Target, a UrcA family protein from Sphingomonas: MILLALAIQAVTPAPAPESDIVVIGRKLDAWRSKLTSEKGRVTCVTKVSTGDAEIDAIGCTVMTECFPKSRSAFEATTAKGLSRGERKRLMTVAEQAMLACVMPRRDELVGDLVARRRAVEGRGA

Starting binder: GRKMLLYYADPSKGEKAMTKEERIARIKEIMADEPELQEKALKMLEEEDVDEFPEGFIILIIED

Predicted starting complex, target first:
Amino acid sequence: MILLALAIQAVTPAPAPESDIVVIGRKLDAWRSKLTSEKGRVTCVTKVSTGDAEIDAIGCTVMTECFPKSRSAFEATTAKGLSRGERKRLMTVAEQAMLACVMPRRDELVGDLVARRRAVEGRGA
Amino acid sequence: GRKMLLYYADPSKGEKAMTKEERIARIKEIMADEPELQEKALKMLEEEDVDEFPEGFIILIIED
Repeated sequence: MILLALAIQAVTPAPAPESDIVVIGRKLDAWRSKLTSEKGRVTCVTKVSTGDAEIDAIGCTVMTECFPKSRSAFEATTAKGLSRGERKRLMTVAEQAMLACVMPRRDELVGDLVARRRAVEGRGA
Repeated sequence: GRKMLLYYADPSKGEKAMTKEERIARIKEIMADEPELQEKALKMLEEEDVDEFPEGFIILIIED
């Protein structure tokens, strides 16, 4: 029964209009950072702010959560004897693995921020 | 070689490639206040042999 499956999917609650999530996502597209990893310690510094400290914090939270999962892949690029092509291939693999963590985690935290801001607005209304 | 510096541009929509010129501009923007590291990063990019780069990552610098 195809219609029953479509009806179930159509009942999924829609959050606030996508404009809030899209606006925050576009601000994060312009966000820039420096991440330092030394002796197991990871620090993140915003280099180009979005103008919104909560949004900047999402950026650094995602970076500090996702980089440790890919740290060994980035360290592999430093191995002695790597050809230039081998190092570039390993860098691409490490970057893509990190993006696979960053993108869904960023979406989750943006959604959480929108929900928190809506809850505060609802209490004030 | 234990200290890793990752200069990150937040990924846009995933699979879009960055040109070499765009990567140079982002290195200059992100490392404007770090001229020695900027010069090192630009030299590393000059030595690269790829036509395109993954969007969202600009440079990784390893320091001993």

All structures and binding effects here are predictions from modelled interfaces, not measurements.

## Variant 1

Q: Is M4->D/L5->N/D10->F/S12->R predicted to make the binder–target association less stable?

A: No, more stable, and this becomes the best design so far. Binder loop residue D10 sat near the target's like-charged D29, whereas F10 packs against target L28, W31, G59, V102 and R106, a largely nonpolar patch suited to a ring. Binder R12 rests against target D29. In the binder's first strand, N5 hydrogen-bonds to target K34, while D4 keeps its backbone bond to target S37 but loses methionine's packing. The combined gain cannot be assigned to one substitution.

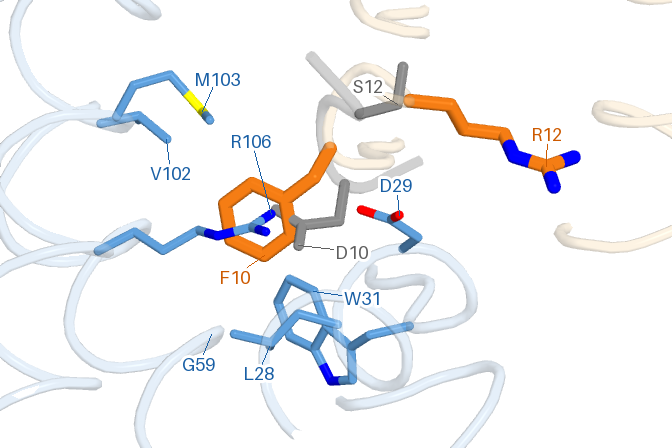
D10->F/S12->R near target L28, D29, W31 and V102, with old side chains gray, new ones orange and target residues blue. Dashes in these pictures mark polar contacts in a single prediction; only those that persist from model to model count as bonds in the text.

## Variant 2

Q: What is the predicted effect of K3->N on binding?

A: Negative, strongly so. In the binder's first strand, K3 lies against target T36 and E38, but N3 reaches only E38. Lysine's length and positive charge may suit this spot beside a glutamate.

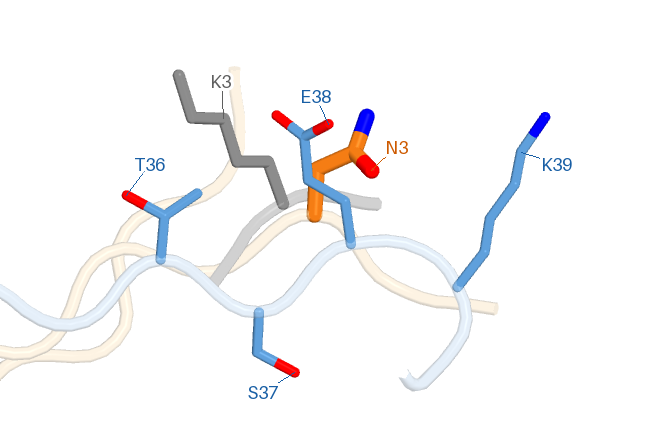
K3->N with target T36, S37, E38 and K39.

## Variant 3

Q: Is the binder predicted to bind better with Y7->D/Y8->I/I30->Y/P54->F?

A: No, about the same, so the substitutions are not kept. The binder shifts, and its D7 forms salt bridges with target R32 and K47. Binder I8 retains the backbone pairing with target S33, and F54 meets target F74, E95 and L99. However, binder Y30 finds no lasting partner, and K3 and D4 lose contacts. Gains and losses may cancel.

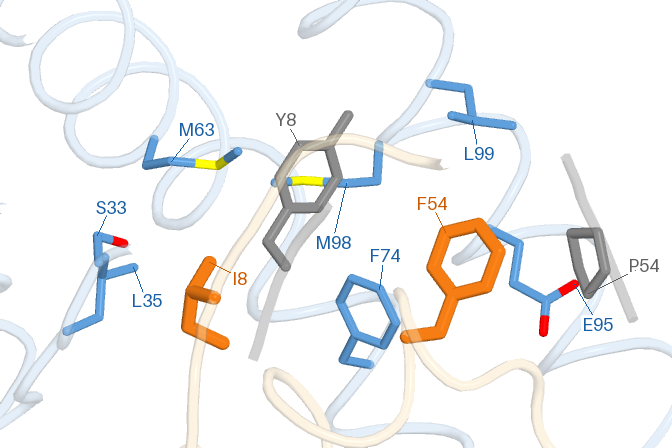
Y8->I/P54->F with target S33, L35, M63, F74, E95 and L99.

## Variant 4

Q: Is P54->S likely to make the binder stickier toward the target?

A: No, likely unchanged, and proline stays. This binder loop position trades packing against target E95 for a hydrogen bond to it, apparently an even exchange.

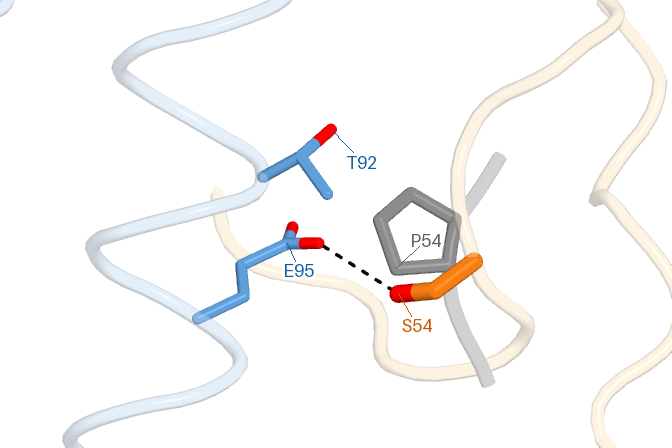
P54->S with target T92 and E95.

## Variant 5

Q: Does F10->D make the modelled association less stable?

A: Yes, much less stable. The model can no longer place the binder reliably. Restoring aspartate removes the ring from the patch around target L28, W31 and V102 and probably returns a negative charge near target D29. This isolates F10 as important to the best design so far.

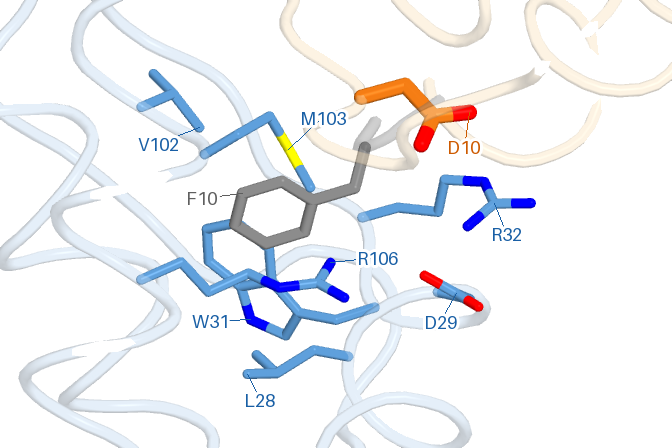
F10->D with target L28, D29, W31, V102 and R106.

## Variant 6

Q: What is the expected effect of R2->N/F10->Y/P11->R/I62->T on binding?

A: Negative, by a large margin. Binder Y10 contacts target D29 and R106 instead of the nonpolar patch, perhaps because its hydroxyl is costly to bury. The binder also loses P11's packing against target L99 and M103, and I62's against target T78. N2 has no stable contact, though R2 had little. Any of these changes could contribute.

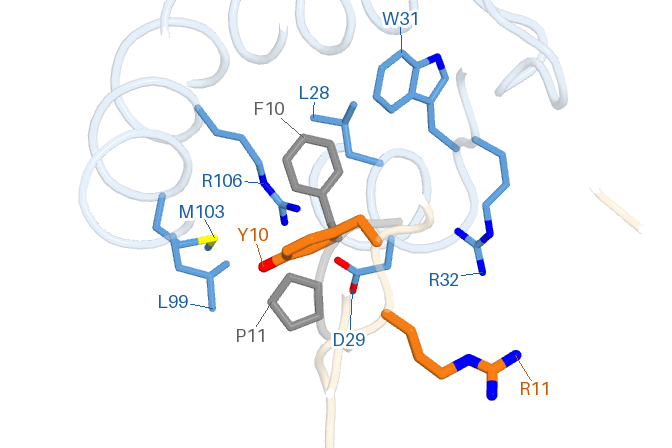
F10->Y/P11->R with target D29, W31, L99, M103 and R106.

## Variant 7

Q: Does the binder bind better in the model with D33->I?

A: No, worse. Binder loop residue D33 forms a salt bridge with target K47. Uncharged isoleucine only grazes that lysine, so the lost charge pair is the likely cause.

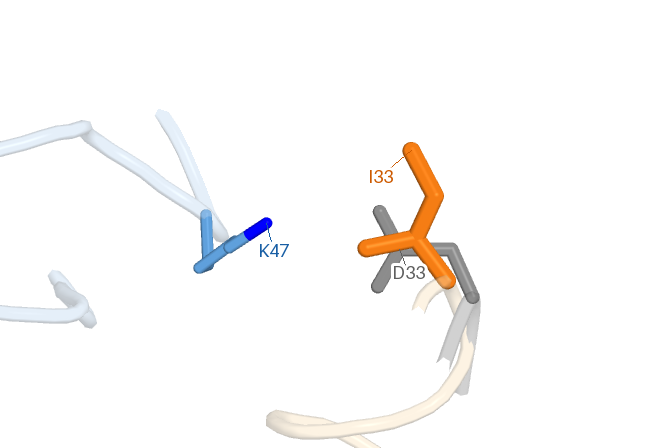
D33->I with target K47.

## Variant 8

Q: Is L6->T/Y8->R/F10->K/E47->L likely to make the binder stickier?

A: No, likely far less sticky, with no dependable binding arrangement. Binder L6 packed against target L35, F67 and M98, Y8 against target M63 and L99, and F10 against the patch around target W31. Polar or charged replacements plausibly suit these greasy surfaces poorly. Binder E47's hydrogen bond to target R84 involved backbone, so that substitution's role is unclear.

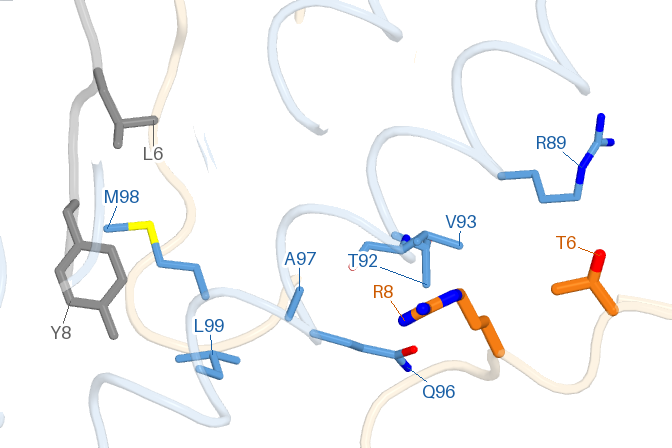
L6->T/Y8->R laid onto the earlier design's pose, with target Q96, A97, M98 and L99.

## Variant 9

Q: Is F10->L predicted to make the association less stable?

A: Yes, less stable. Binder L10 still touches target L28 and W31 but no longer packs against G59, V102 or R106. Being nonpolar seems insufficient here, and the broad, flat ring may fit better.

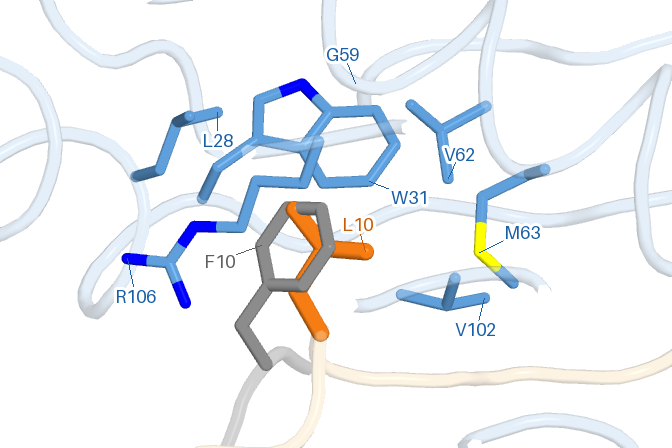
F10->L with target L28, W31, G59, V102 and R106.

## Variant 10

Q: How is K3->L predicted to affect binding?

A: Negative, and severely. Binder L3 leaves target T36 and E38 for F67, F74 and E75, while binder D4 loses its backbone bond to target S37. Leucine may seek the nonpolar surface at the cost of strand pairing. As with asparagine, the positive charge is also gone.

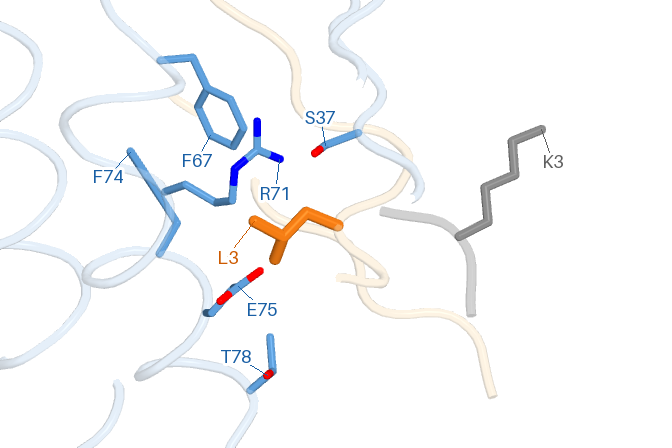
K3->L, with the old binder laid onto the new pose, near target S37, F67, F74 and E75.

## Variant 11

Q: Is the binder expected to bind better with A9->P?

A: No, far worse. Both residues touch target R32, so that contact does not explain the drop. Proline restricts the backbone and lacks an amide hydrogen, which may distort the end of the binder's first strand. Nearby, binder P11 loses contact with target M103.

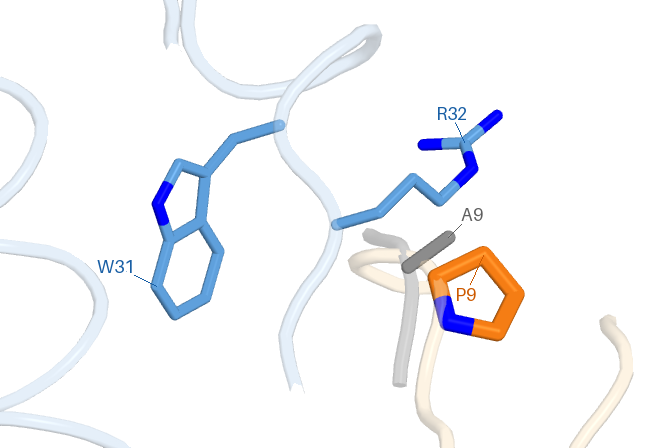
A9->P with target W31 and R32.

## Variant 12

Q: Is P11->N likely to make the binder stickier?

A: No, likely less sticky. Binder P11 sits against target L99 and M103, whereas polar N11 merely brushes target D29. Proline probably supplies both nonpolar contact and stiffness to the loop carrying F10.

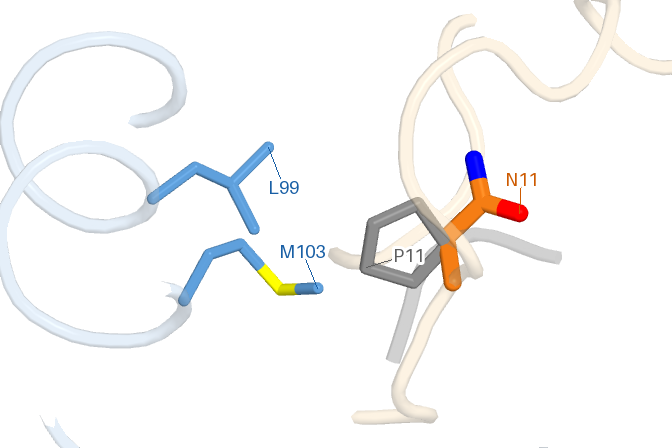
P11->N with target L99 and M103.

## Variant 13

Q: Does E29->R make the computed association less stable?

A: Yes, less stable. E29, in the binder's first helix, forms a salt bridge with target R32, while R29 makes no persistent contact. The new arginine may be repelled by the target's.

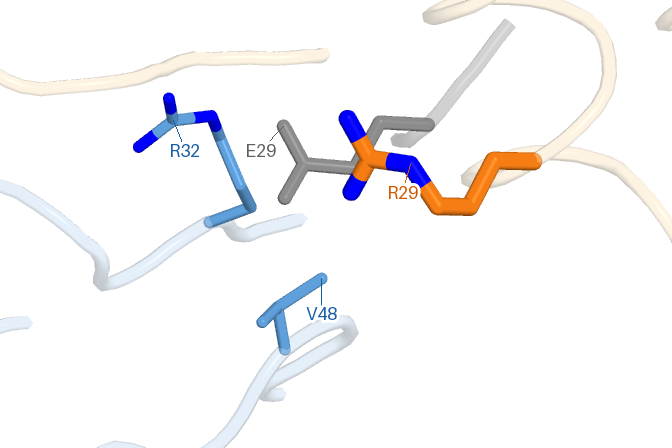
E29->R with target R32 and V48.

## Variant 14

Q: What is the predicted effect of K3->R/Y8->D/F10->L/E52->N?

A: Negative, markedly. The binder shifts, its R3 hardly reaches target E38, and its D8 meets target R32 instead of S33, M63 and L99. Binder position 52 remains peripheral. Binder L10 packs broadly around target W31 and V102, but this apparently cannot offset the disturbed strand.

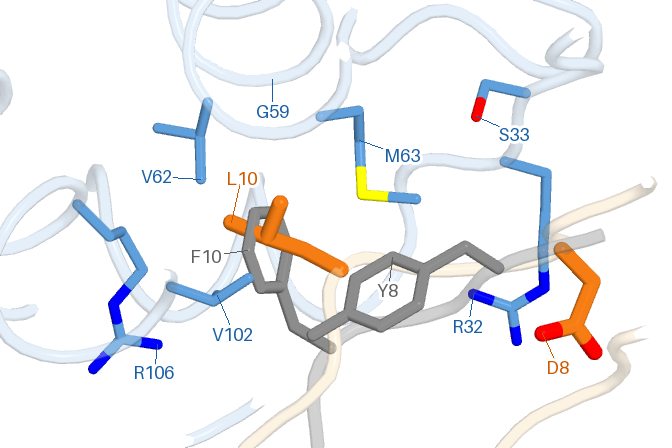
F10->L/Y8->D with target R32, S33, M63, V102 and R106.

## Variant 15

Q: Is the binder predicted to bind better with E29->Q?

A: Yes, better, and the substitution is carried forward. Binder Q29 gives up the salt bridge with target R32 and packs against target V48. The bridge is therefore dispensable, so arginine's drop more likely reflects its own charge or size. Neutral glutamine may sit more comfortably beside valine, though the contacts explain the gain only partly.

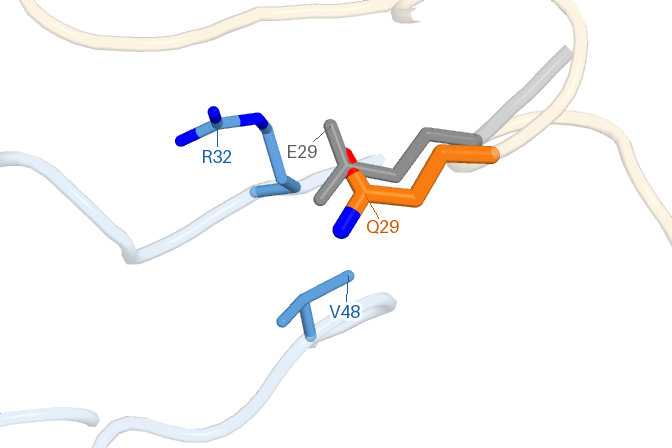
E29->Q with target R32 and V48.

## Variant 16

Q: Is E48->F likely to make the binder stickier?

A: No, likely less sticky than the best design so far, which now has Q29. Binder loop residue E48 had no steady partner, and F48 adds packing against target R87 and M91. Binder Y8 loses contact with target L99, but other contacts appear, leaving no clear explanation.

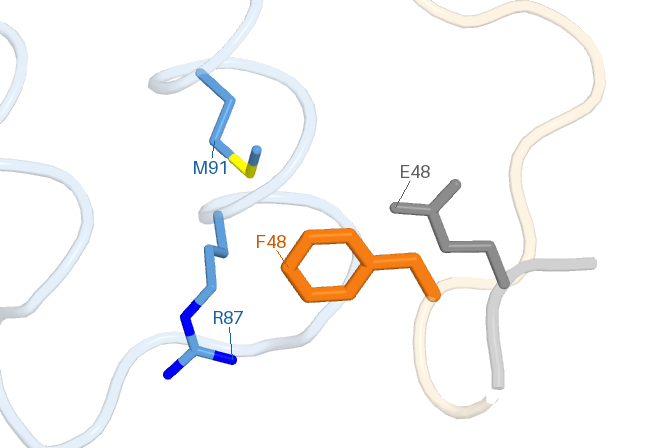
E48->F with target R87 and M91.

## Variant 17

Q: Is Y8->F predicted to make the association less stable?

A: No, more stable, making this the best design so far. Binder F8 keeps the backbone pairing with target S33 and the packing against M63 and L99, and also reaches target W31. Dropping the hydroxyl probably lets the ring settle better into this nonpolar site.

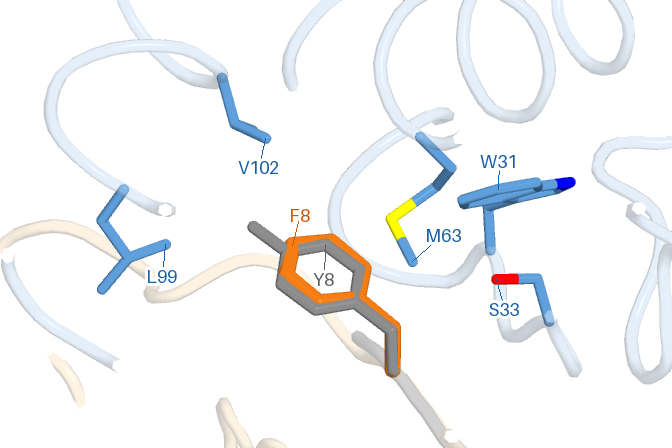
Y8->F with target W31, S33, M63 and L99.

## Variant 18

Q: What is the modelled effect of R2->I/L6->D/Y7->E/F8->V?

A: Negative, heavily, and the binder's placement becomes uncertain. Binder R2 had contacted target E75 and hydrogen-bonded to T78, and Y7 lay along target K34. D6 puts a charge where leucine met target F67 and F74, and V8 is much smaller than the ring it replaces. Lost nonpolar packing is a plausible cause, but no substitution is isolated.

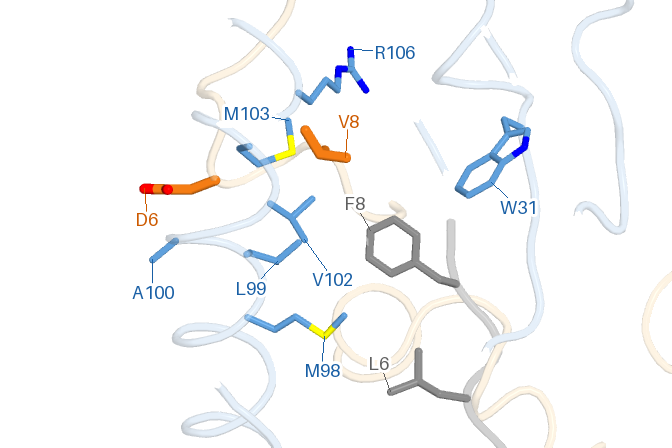
F8->V/L6->D laid onto the earlier design's pose, with target W31, M98, L99 and V102.

## What the predictions favor

The best design overall is variant 17, carrying M4->D/L5->N/Y8->F/D10->F/S12->R/E29->Q. It is predicted to bind far better than the starting binder, with a confidently modelled interface.

Its sequence: GRKDNLYFAFPRKGEKAMTKEERIARIKQIMADEPELQEKALKMLEEEDVDEFPEGFIILIIED

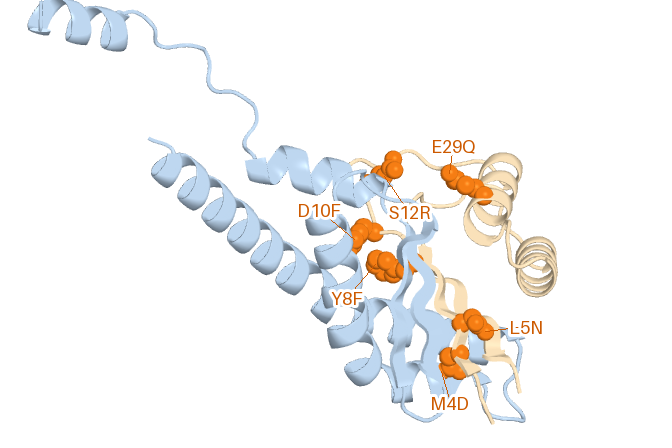
The final complex, with the target pale blue, the binder pale orange and side chains that differ from the start as orange spheres.

The predictions favor a binder strand whose positions 4, 6 and 8 pair through the backbone with target S37, L35 and S33. Nonpolar side chains carry much of the interface: binder F8 and F10 around target W31, P11 against target L99 and M103, and probably L6 against target F67 and F74. Around them, the favored binder residues are lysine at 3 near target E38, aspartate at 33 opposite target K47, and neutral glutamine at 29. Position 54 accepts proline or serine.

The predictions argue against charged or smaller side chains at binder position 10, replacing K3 or P11, proline at 9, arginine at 29 and phenylalanine at 48. Charges at 6 or 8 also look unfavorable, though they appear only alongside other substitutions.